# Lab notebook: a three-helix minibinder against a Ruegeria surface antigen domain protein

## Starting design

The target is a surface antigen domain-containing protein from Ruegeria, and the sequence used here may be only one domain of it.

Target sequence: MRLVVAFLLAVGLFGASAEAKPLSRIIAELGLEPEDFQLMGAASRQLIVDGKPVVGRESGWENATTDSQGTVRVDAVQGDCAVLHHVIRPKGAQDPRVIGTRLCKGADGAWTLTP

The binder is a 65-residue minibinder built from three helices.

Starting design: QEEEEEEAEALLLLFMYIFEYFEENKKGGKGKKQKEQIIRFFEEMLSKYPDSEELKELYYAFLNQ

A model of the two together, with the target as the first chain:
């Protein structure tokens, strides 16, 4: 949490003068905060039980501070990767955002969000 | 209309990738390949949405870290 906040604040302090609008403003235009991304990651990793994702397993998250919420579900398992389906409701959003992500197991056994 | 939705999804994915990169990097992880993967994804999205100021701003913010 602190590292993401420090990153956003540092860019905001200098970026507003040189690069364009600060990163924190870009994130706010999506209706999400850095804490929401932390909760999404935690919910995604909850789908890995005993090192195994299972198709159809679902987890939810909510952030009372931001009034944001979402769900994440395992849509498929492809080798060491879980294909995840997110439904995300930023604060005030009438329609949710639906995105797909991949969470893959690395050589060290850690599951990492992978492009 | 459809392109705007795809661009917004790309931005959300990029935020998710960047957040995880910094969380993992500060835990003493080795983020060189992860950073390279994120840069490639950025470049793909900038090719798709060359006029997106939001993508350009996020890209430059990420590179300056």
């Amino acid at each position: 949490m602190r590292l993401v906040v420090a990153f956003l604040l540092a860019v905001g302090l200098f970026g507003a003068s040189a690069e364009a609008k600060p990163l924190s403003r870009i994130i706010a235009e999506l209706g999400l905060e850095p804490e929401d991304f932390q909760l999404m990651g935690a919910a995604s990793r909850q789908l890995i039980v005993d090192g195994k994702p299972v198709v159809g397993r679902e987890s939810g998250w909510e952030n009372a501070t931001t009034d944001s919420q979402g769900t994440v579900r395992v849509d498929a398992v492809q080798g060491d990767c879980a294909v995840l389906h997110h439904v995300i409701r930023p604060k005030g959003a009438q329609d949710p955002r639906v995105i797909g992500t991949r969470l893959c197991k690395g050589a060290d056994g850690a599951w990492t969000l992978t492009p | 209309q459809e392109e705007e939705e795809e661009e917004a999804e790309a931005l959300l994915l990029l935020f998710m990738y960047i957040f995880e990169y910094f969380e993992e990097n500060k835990k003493g992880g080795k983020g060189k390949k992860q950073k390279e993967q994120i840069i490639r994804f950025f470049e793909e999205m900038l090719s798709k949405y060359p006029d997106s100021e939001e993508l350009k701003e996020l890209y430059y913010a990420f590179l300056n870290q």

All structures and binding outcomes in these notes are computed predictions; nothing has been measured in the laboratory.

In the starting model, helix 1 of the binder does most of the work. Its Leu12, Phe15, Met16 and Phe19 face a greasy patch on the target that includes Phe37, with Leu23, Ile26 and Leu30 on one side and strand residues Ile99 and Thr101 on the other. Nearby, binder Tyr17 rests against target Leu113 and Pro115, while binder Glu20 forms a salt bridge with target Arg45 and its side chain hydrogen-bonds to the backbone of target Leu113. Helix 2 adds Gln37 and Phe41 against target Pro115. Helix 3 adds Glu54, which pairs with target Lys21 but also sits near the like-charged target Glu29.

Each step below edits the best design so far.

## p.Tyr17Met/p.Glu20Leu

This double edit in helix 1 is predicted to bind worse, so the starting design stays the best so far. Before the edit, Tyr17 touches target Leu113 and Pro115, and Glu20 holds its salt bridge with target Arg45. The model gives no reliable placement for the edited binder, so its new contacts cannot be read. One likely factor is that leucine has no charge to pair with Arg45, but the two edits are not separated.

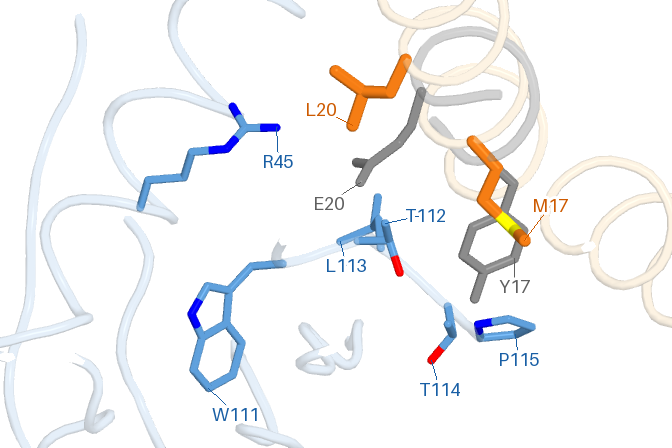
Close-up of p.Tyr17Met/p.Glu20Leu, with the old side chains in gray, the new ones in orange and target residues including Arg45, Leu113 and Pro115 in blue. Throughout, dashed lines are the polar contacts of just the one model drawn; some don't hold up in repeat predictions, and the text doesn't count them.

## p.Glu9Phe/p.Phe19Tyr

With both helix 1 positions changed, the design is predicted to bind worse and is not carried forward. Yet the local contacts survive: residue 9 still packs against target Ile99, and residue 19 still packs against target Phe37 and Gln38. The whole binder shifts on the target, however. The listed contacts do not explain the loss, nor do they show which edit matters more.

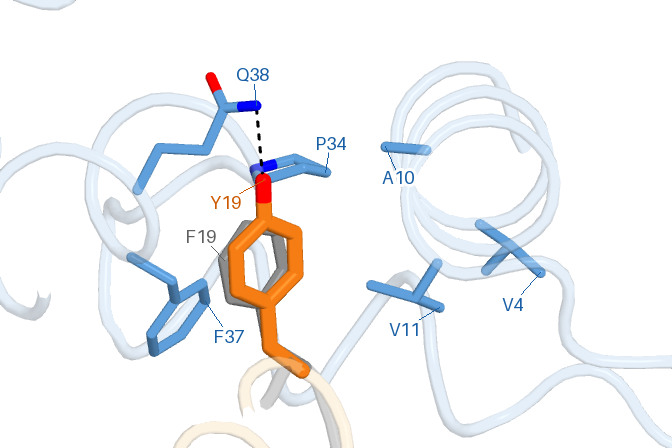
Close-up of p.Phe19Tyr from the double edit, with target residues including Pro34, Phe37 and Gln38.

## p.Leu13Gln/p.Asn25Lys

Here the pair is predicted to bind far better, and it becomes the best design so far. Both positions are in helix 1. Leu13 only packs against target Ile99; Gln13 keeps that contact and adds a side-chain hydrogen bond to the backbone of target Gly100. Residue 25 has no steady target contact before or after. Elsewhere, Met16 gains target His86, and Tyr17 gains target Thr101 and a hydrogen bond to the backbone of Arg102. A polar side chain that can satisfy the exposed strand backbone probably helps, though a contribution from Lys25 is not excluded.

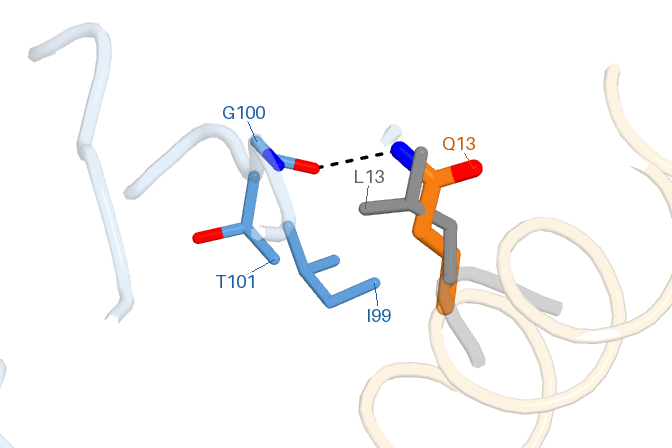
Close-up of p.Leu13Gln, with target residues Ile99, Gly100 and Thr101.

## p.Ala8Val/p.Gln65Phe

This pair, one edit near the start of helix 1 and one at the chain's last residue, is predicted to bind worse and is dropped. Val8 actually gains contact with target Arg97, which Ala8 only grazes. Residue 65 has no steady target contact in either version. The binder's pose shifts, but the contacts offer no clear reason for the loss.

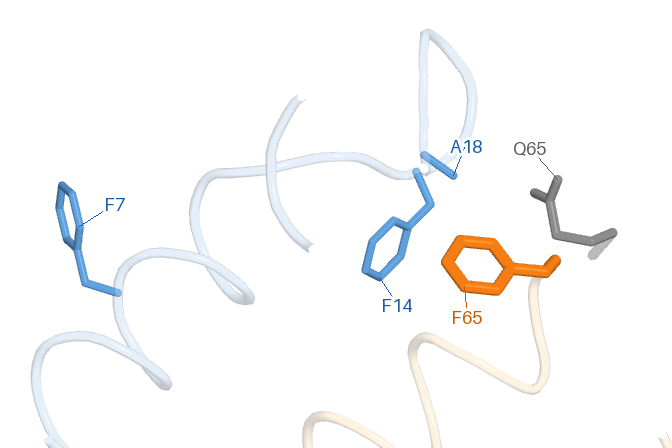
Close-up of p.Gln65Phe, with target residues Phe7, Phe14 and Ala18.

## p.Met16His/p.Ala61Ile

Predicted binding becomes far worse with this pair, and the best design so far is unchanged. Met16 sits centrally in helix 1, against target Phe37, Met40, His86 and Thr101; Ala61, in helix 3, has no steady target contact. No dependable pose emerges for the edited binder. Histidine is more polar than methionine and may suit this largely greasy pocket poorly, but Ile61 could also contribute.

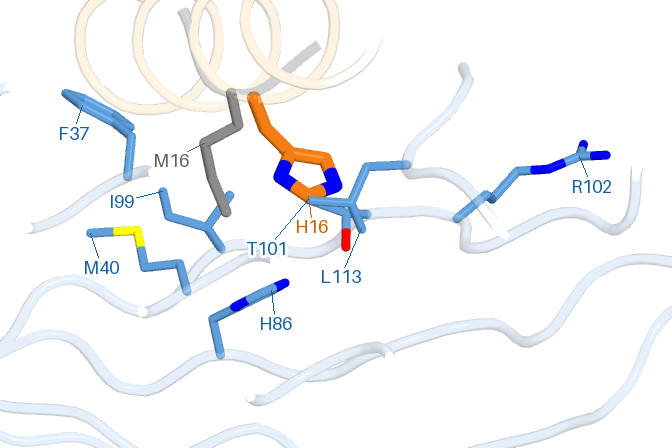
Close-up of p.Met16His, laid onto the earlier design's pose, with target residues including Phe37, Met40 and His86.

## p.Phe19Tyr

On its own, this helix 1 edit is predicted to bind about the same, and it is not adopted. Tyr19 keeps both of Phe19's contacts, target Phe37 and Gln38, while Leu12 gains target Leu32. The aromatic ring is probably what counts here, with the added hydroxyl making little difference. The result also casts some suspicion on Phe9 in the earlier pair, although that pair was tested on a different background.

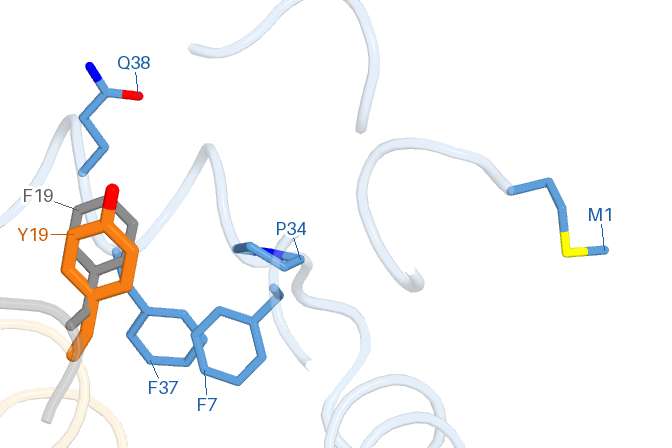
Close-up of p.Phe19Tyr, with target residues including Pro34, Phe37 and Gln38.

## p.Met16Tyr/p.Glu54Tyr

Placing tyrosine in both helix 1 and helix 3 is predicted to bind worse, so the pair is set aside. Tyr16 is not short of contacts: it keeps target Phe37, Met40 and Thr101, and adds Leu113 and Gly41, including a hydrogen bond to the Gly41 backbone. It loses His86, though, and Tyr54 only grazes target Ile26, where Glu54 packed. As the pose shifts, neighboring Tyr17 loses Thr101, Thr114 and its hydrogen bond to Arg102. The bulk of the new rings may disturb the fit, but the edits are not separated.

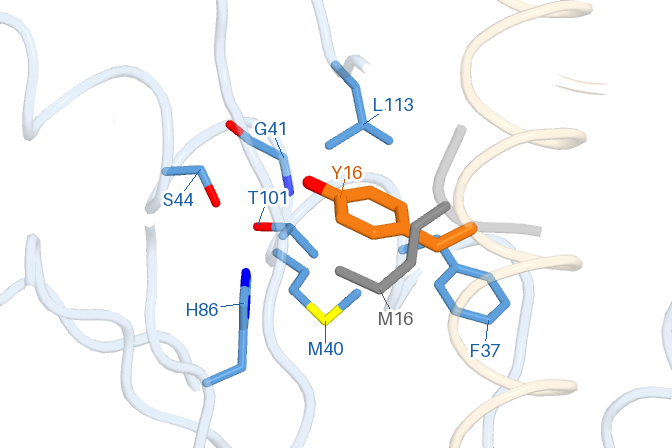
Close-up of p.Met16Tyr, with target residues including Phe37, Met40, Gly41 and Leu113.

## p.Met16Ile/p.Glu20Asn

This helix 1 pair is predicted to bind about the same as the best design so far, which is kept. Ile16 still packs against target Phe37, Met40 and Thr101, losing only His86. Asn20 gives up the salt bridge with target Arg45 but hydrogen-bonds to it instead, and keeps its hydrogen bond to the Leu113 backbone. Both replacements broadly preserve the character of the contacts, one greasy and one polar, which may be why little changes.

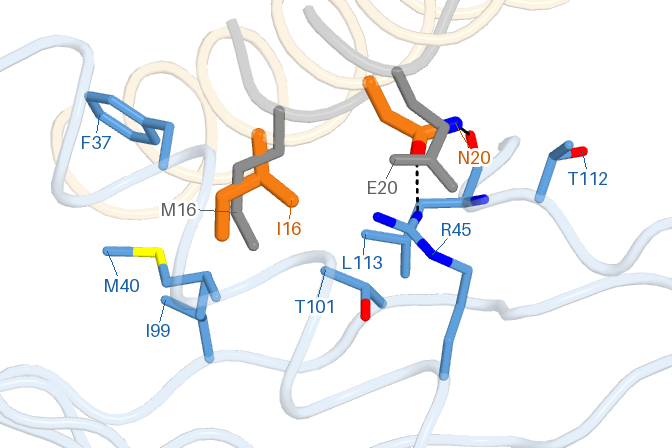
Close-up of p.Met16Ile/p.Glu20Asn, with target residues including Phe37, Met40, Arg45 and Leu113.

## p.Ile38Val

A single, small trim in helix 2 is predicted to bind far worse, and it is rejected. Ile38 packs against target Pro115; the shorter Val38 has no steady contact. The pose also shifts, costing Gln13 its packing on target Ile99, Phe15 its contact with Leu23 and Met16 its contact with Met40. Valine's smaller size may leave this edge of the interface poorly filled.

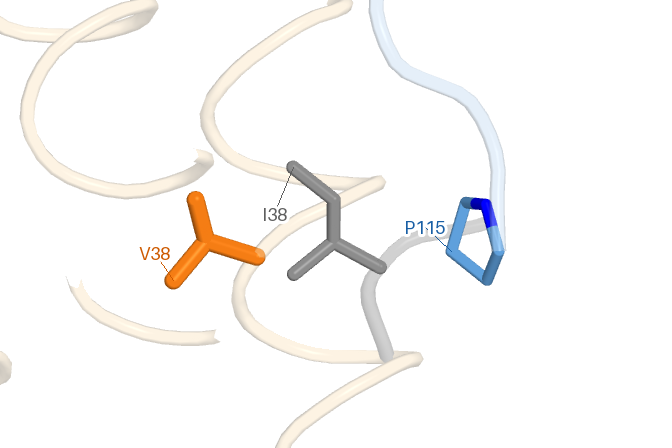
Close-up of p.Ile38Val, with target residue Pro115.

## p.Glu23Arg

Reversing the charge at this helix 1 position is predicted to bind better, and the edit becomes part of the best design so far. Glu23 barely reaches target Gln38, whereas Arg23 packs against target Arg45 despite the like charges. The pose shifts: Phe19 trades target Gln38 for Ile27, and Tyr17 loses its hydrogen bond to the Arg102 backbone. These contacts do not clearly explain the gain, since two positive charges side by side would normally be unfavorable.

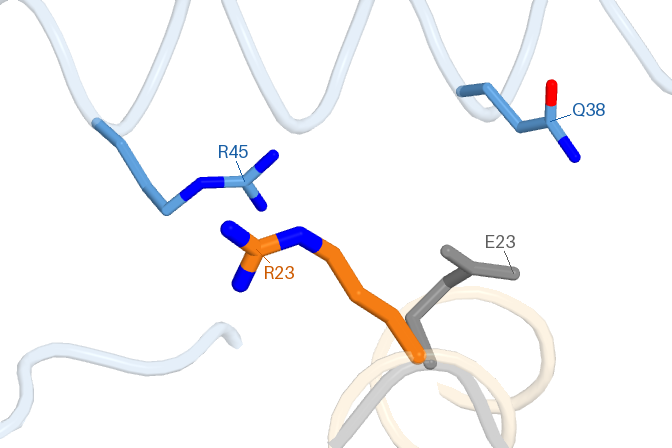
Close-up of p.Glu23Arg, with target residues Gln38 and Arg45.

## p.Glu9Lys/p.Gln34Leu

Together, these edits in helix 1 and helix 2 are predicted to bind better, and both are carried forward. Lys9 keeps the contact with target Ile99, while Leu34 packs against target Thr114, where Gln34 only brushed Leu113. Binder Glu5 now packs on target Arg97, and Tyr17 regains its hydrogen bond to the Arg102 backbone. The greasier Leu34 may help by packing more firmly at the edge, but the gain cannot be assigned to either edit alone.

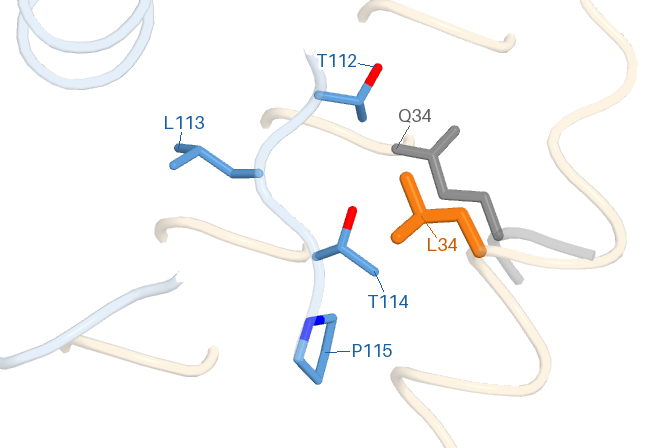
Close-up of p.Gln34Leu, with target residues Thr112, Leu113, Thr114 and Pro115.

## p.Tyr17Phe/p.Phe22Val

This helix 1 pair is predicted to bind about the same, and the best design so far stays in place. Phe17 keeps all of Tyr17's packing, on target Thr101, Leu113, Thr114 and Pro115, but cannot make the hydrogen bond to the Arg102 backbone. Val22 loses target Leu23. Ile38 also loses its contact with Pro115, so that contact alone cannot account for the earlier valine result. The retained aromatic ring at position 17 may cushion the losses.

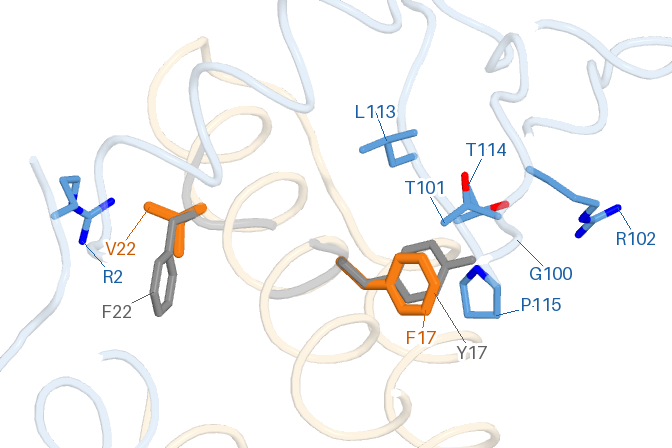
Close-up of p.Tyr17Phe/p.Phe22Val, with target residues including Thr101, Arg102, Leu113 and Pro115.

## p.Arg23Met/p.Leu58Ala

Changing these positions in helix 1 and helix 3 is predicted to bind far worse, and the pair is discarded. Met23 has no steady contact, where Arg23 packed on target Arg45. Ala58 only skims target Leu23 and Ile26, where Leu58 packed on Leu23. Glu5 also loses Arg97, and Tyr17 its hydrogen bond to Arg102. Alanine is probably too small to fill leucine's place, but the share owed to each edit is unknown.

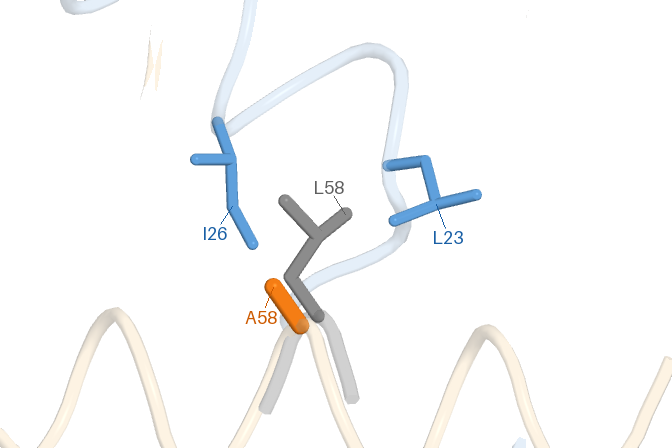
Close-up of p.Leu58Ala, with target residues Leu23 and Ile26.

## p.Glu5Gln/p.Met16Arg

This helix 1 pair is predicted to bind far worse and goes no further. Beforehand, Glu5 forms a salt bridge with target Arg97, and Met16 packs among target Phe37, Met40, His86 and Ile99. The edited binder has no reliable pose. The pair removes a charge that has a partner and puts a new one into a mostly greasy pocket, which plausibly hurts on both counts.

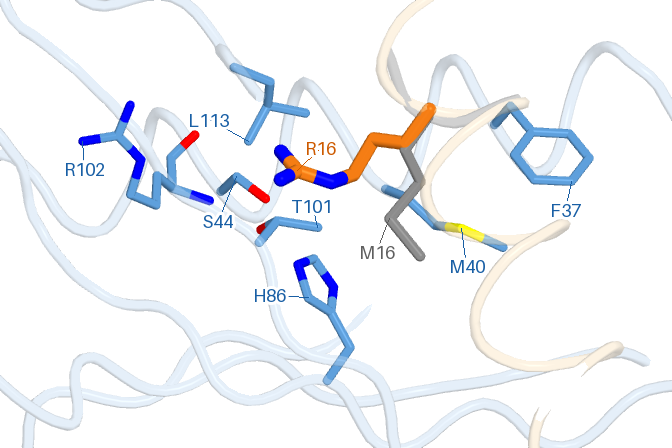
Close-up of p.Met16Arg, laid onto the earlier design's pose, with target residues including Phe37, Met40 and His86.

## p.Tyr17Glu

Tested alone, this helix 1 edit is predicted to bind far worse, and Tyr17 is retained. Tyr17 packs on target Thr101, Leu113, Thr114 and Pro115 and hydrogen-bonds to the Arg102 backbone. With Glu17, no dependable pose is found. Glutamate lacks the aromatic ring and brings a charge, which probably costs the packing that phenylalanine could keep.

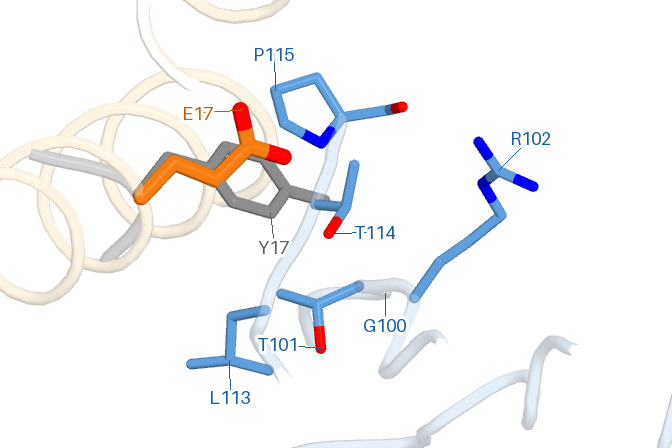
Close-up of p.Tyr17Glu, laid onto the earlier design's pose, with target residues including Thr101, Arg102, Leu113 and Pro115.

## p.Glu54Lys

In helix 3, this charge reversal is predicted to bind about the same, so it is not adopted. Glu54 packs on target Ile26 but sits near the like-charged target Glu29; Lys54 instead forms a salt bridge with Glu29. The new attraction may simply offset the lost packing.

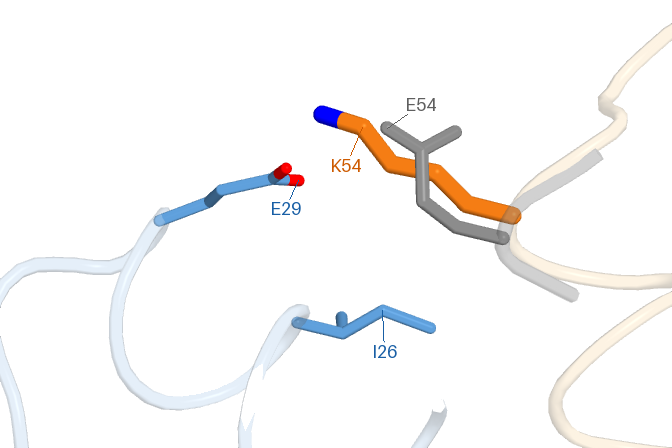
Close-up of p.Glu54Lys, with target residues Ile26 and Glu29.

## The overall best design

The best design overall is the one carrying p.Glu9Lys, p.Leu13Gln, p.Glu23Arg, p.Asn25Lys and p.Gln34Leu. It is predicted to bind far better than the starting design, and its modelled interface is confident.

Final design: QEEEEEEAKALLQLFMYIFEYFREKKKGGKGKKLKEQIIRFFEEMLSKYPDSEELKELYYAFLNQ

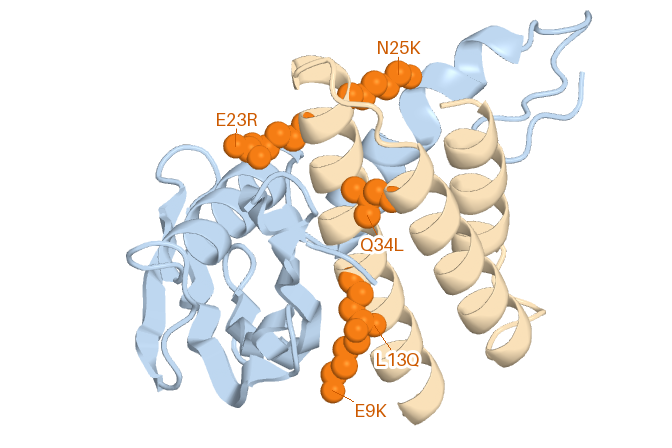
The whole final complex, with the target in pale blue, the binder in pale orange and the side chains that differ from the start as orange spheres.

## What this target wants from a binder

The predictions favor a helix whose greasy face covers target Phe37 and its neighbors. Position 16 is central and appears to want a compact, uncharged, greasy side chain: methionine is kept and isoleucine is tolerated, while histidine, tyrosine and arginine all appear in losing pairs. Position 19 accepts phenylalanine or tyrosine. Position 17 favors an aromatic ring, and glutamate there is clearly disfavored.

Around that core, polar groups need partners. Gln13 is favored beside the Gly100 backbone, with some doubt because Lys25 arrives with it. Position 20 seems to need a polar side chain for target Arg45 and Leu113; glutamate and asparagine both serve, while leucine falls in a losing pair. Glu5 suits target Arg97, though its loss is never tested alone.

At the edges, size matters. Ile38 should not be trimmed to valine, and keeping Leu58 and Leu34 looks sensible, though neither is isolated. Arg23 is favored over glutamate for reasons the contacts leave open. Position 54 tolerates either charge. The main things to avoid are charge in the greasy center, bulky rings at position 16, and the loss of the ring at position 17.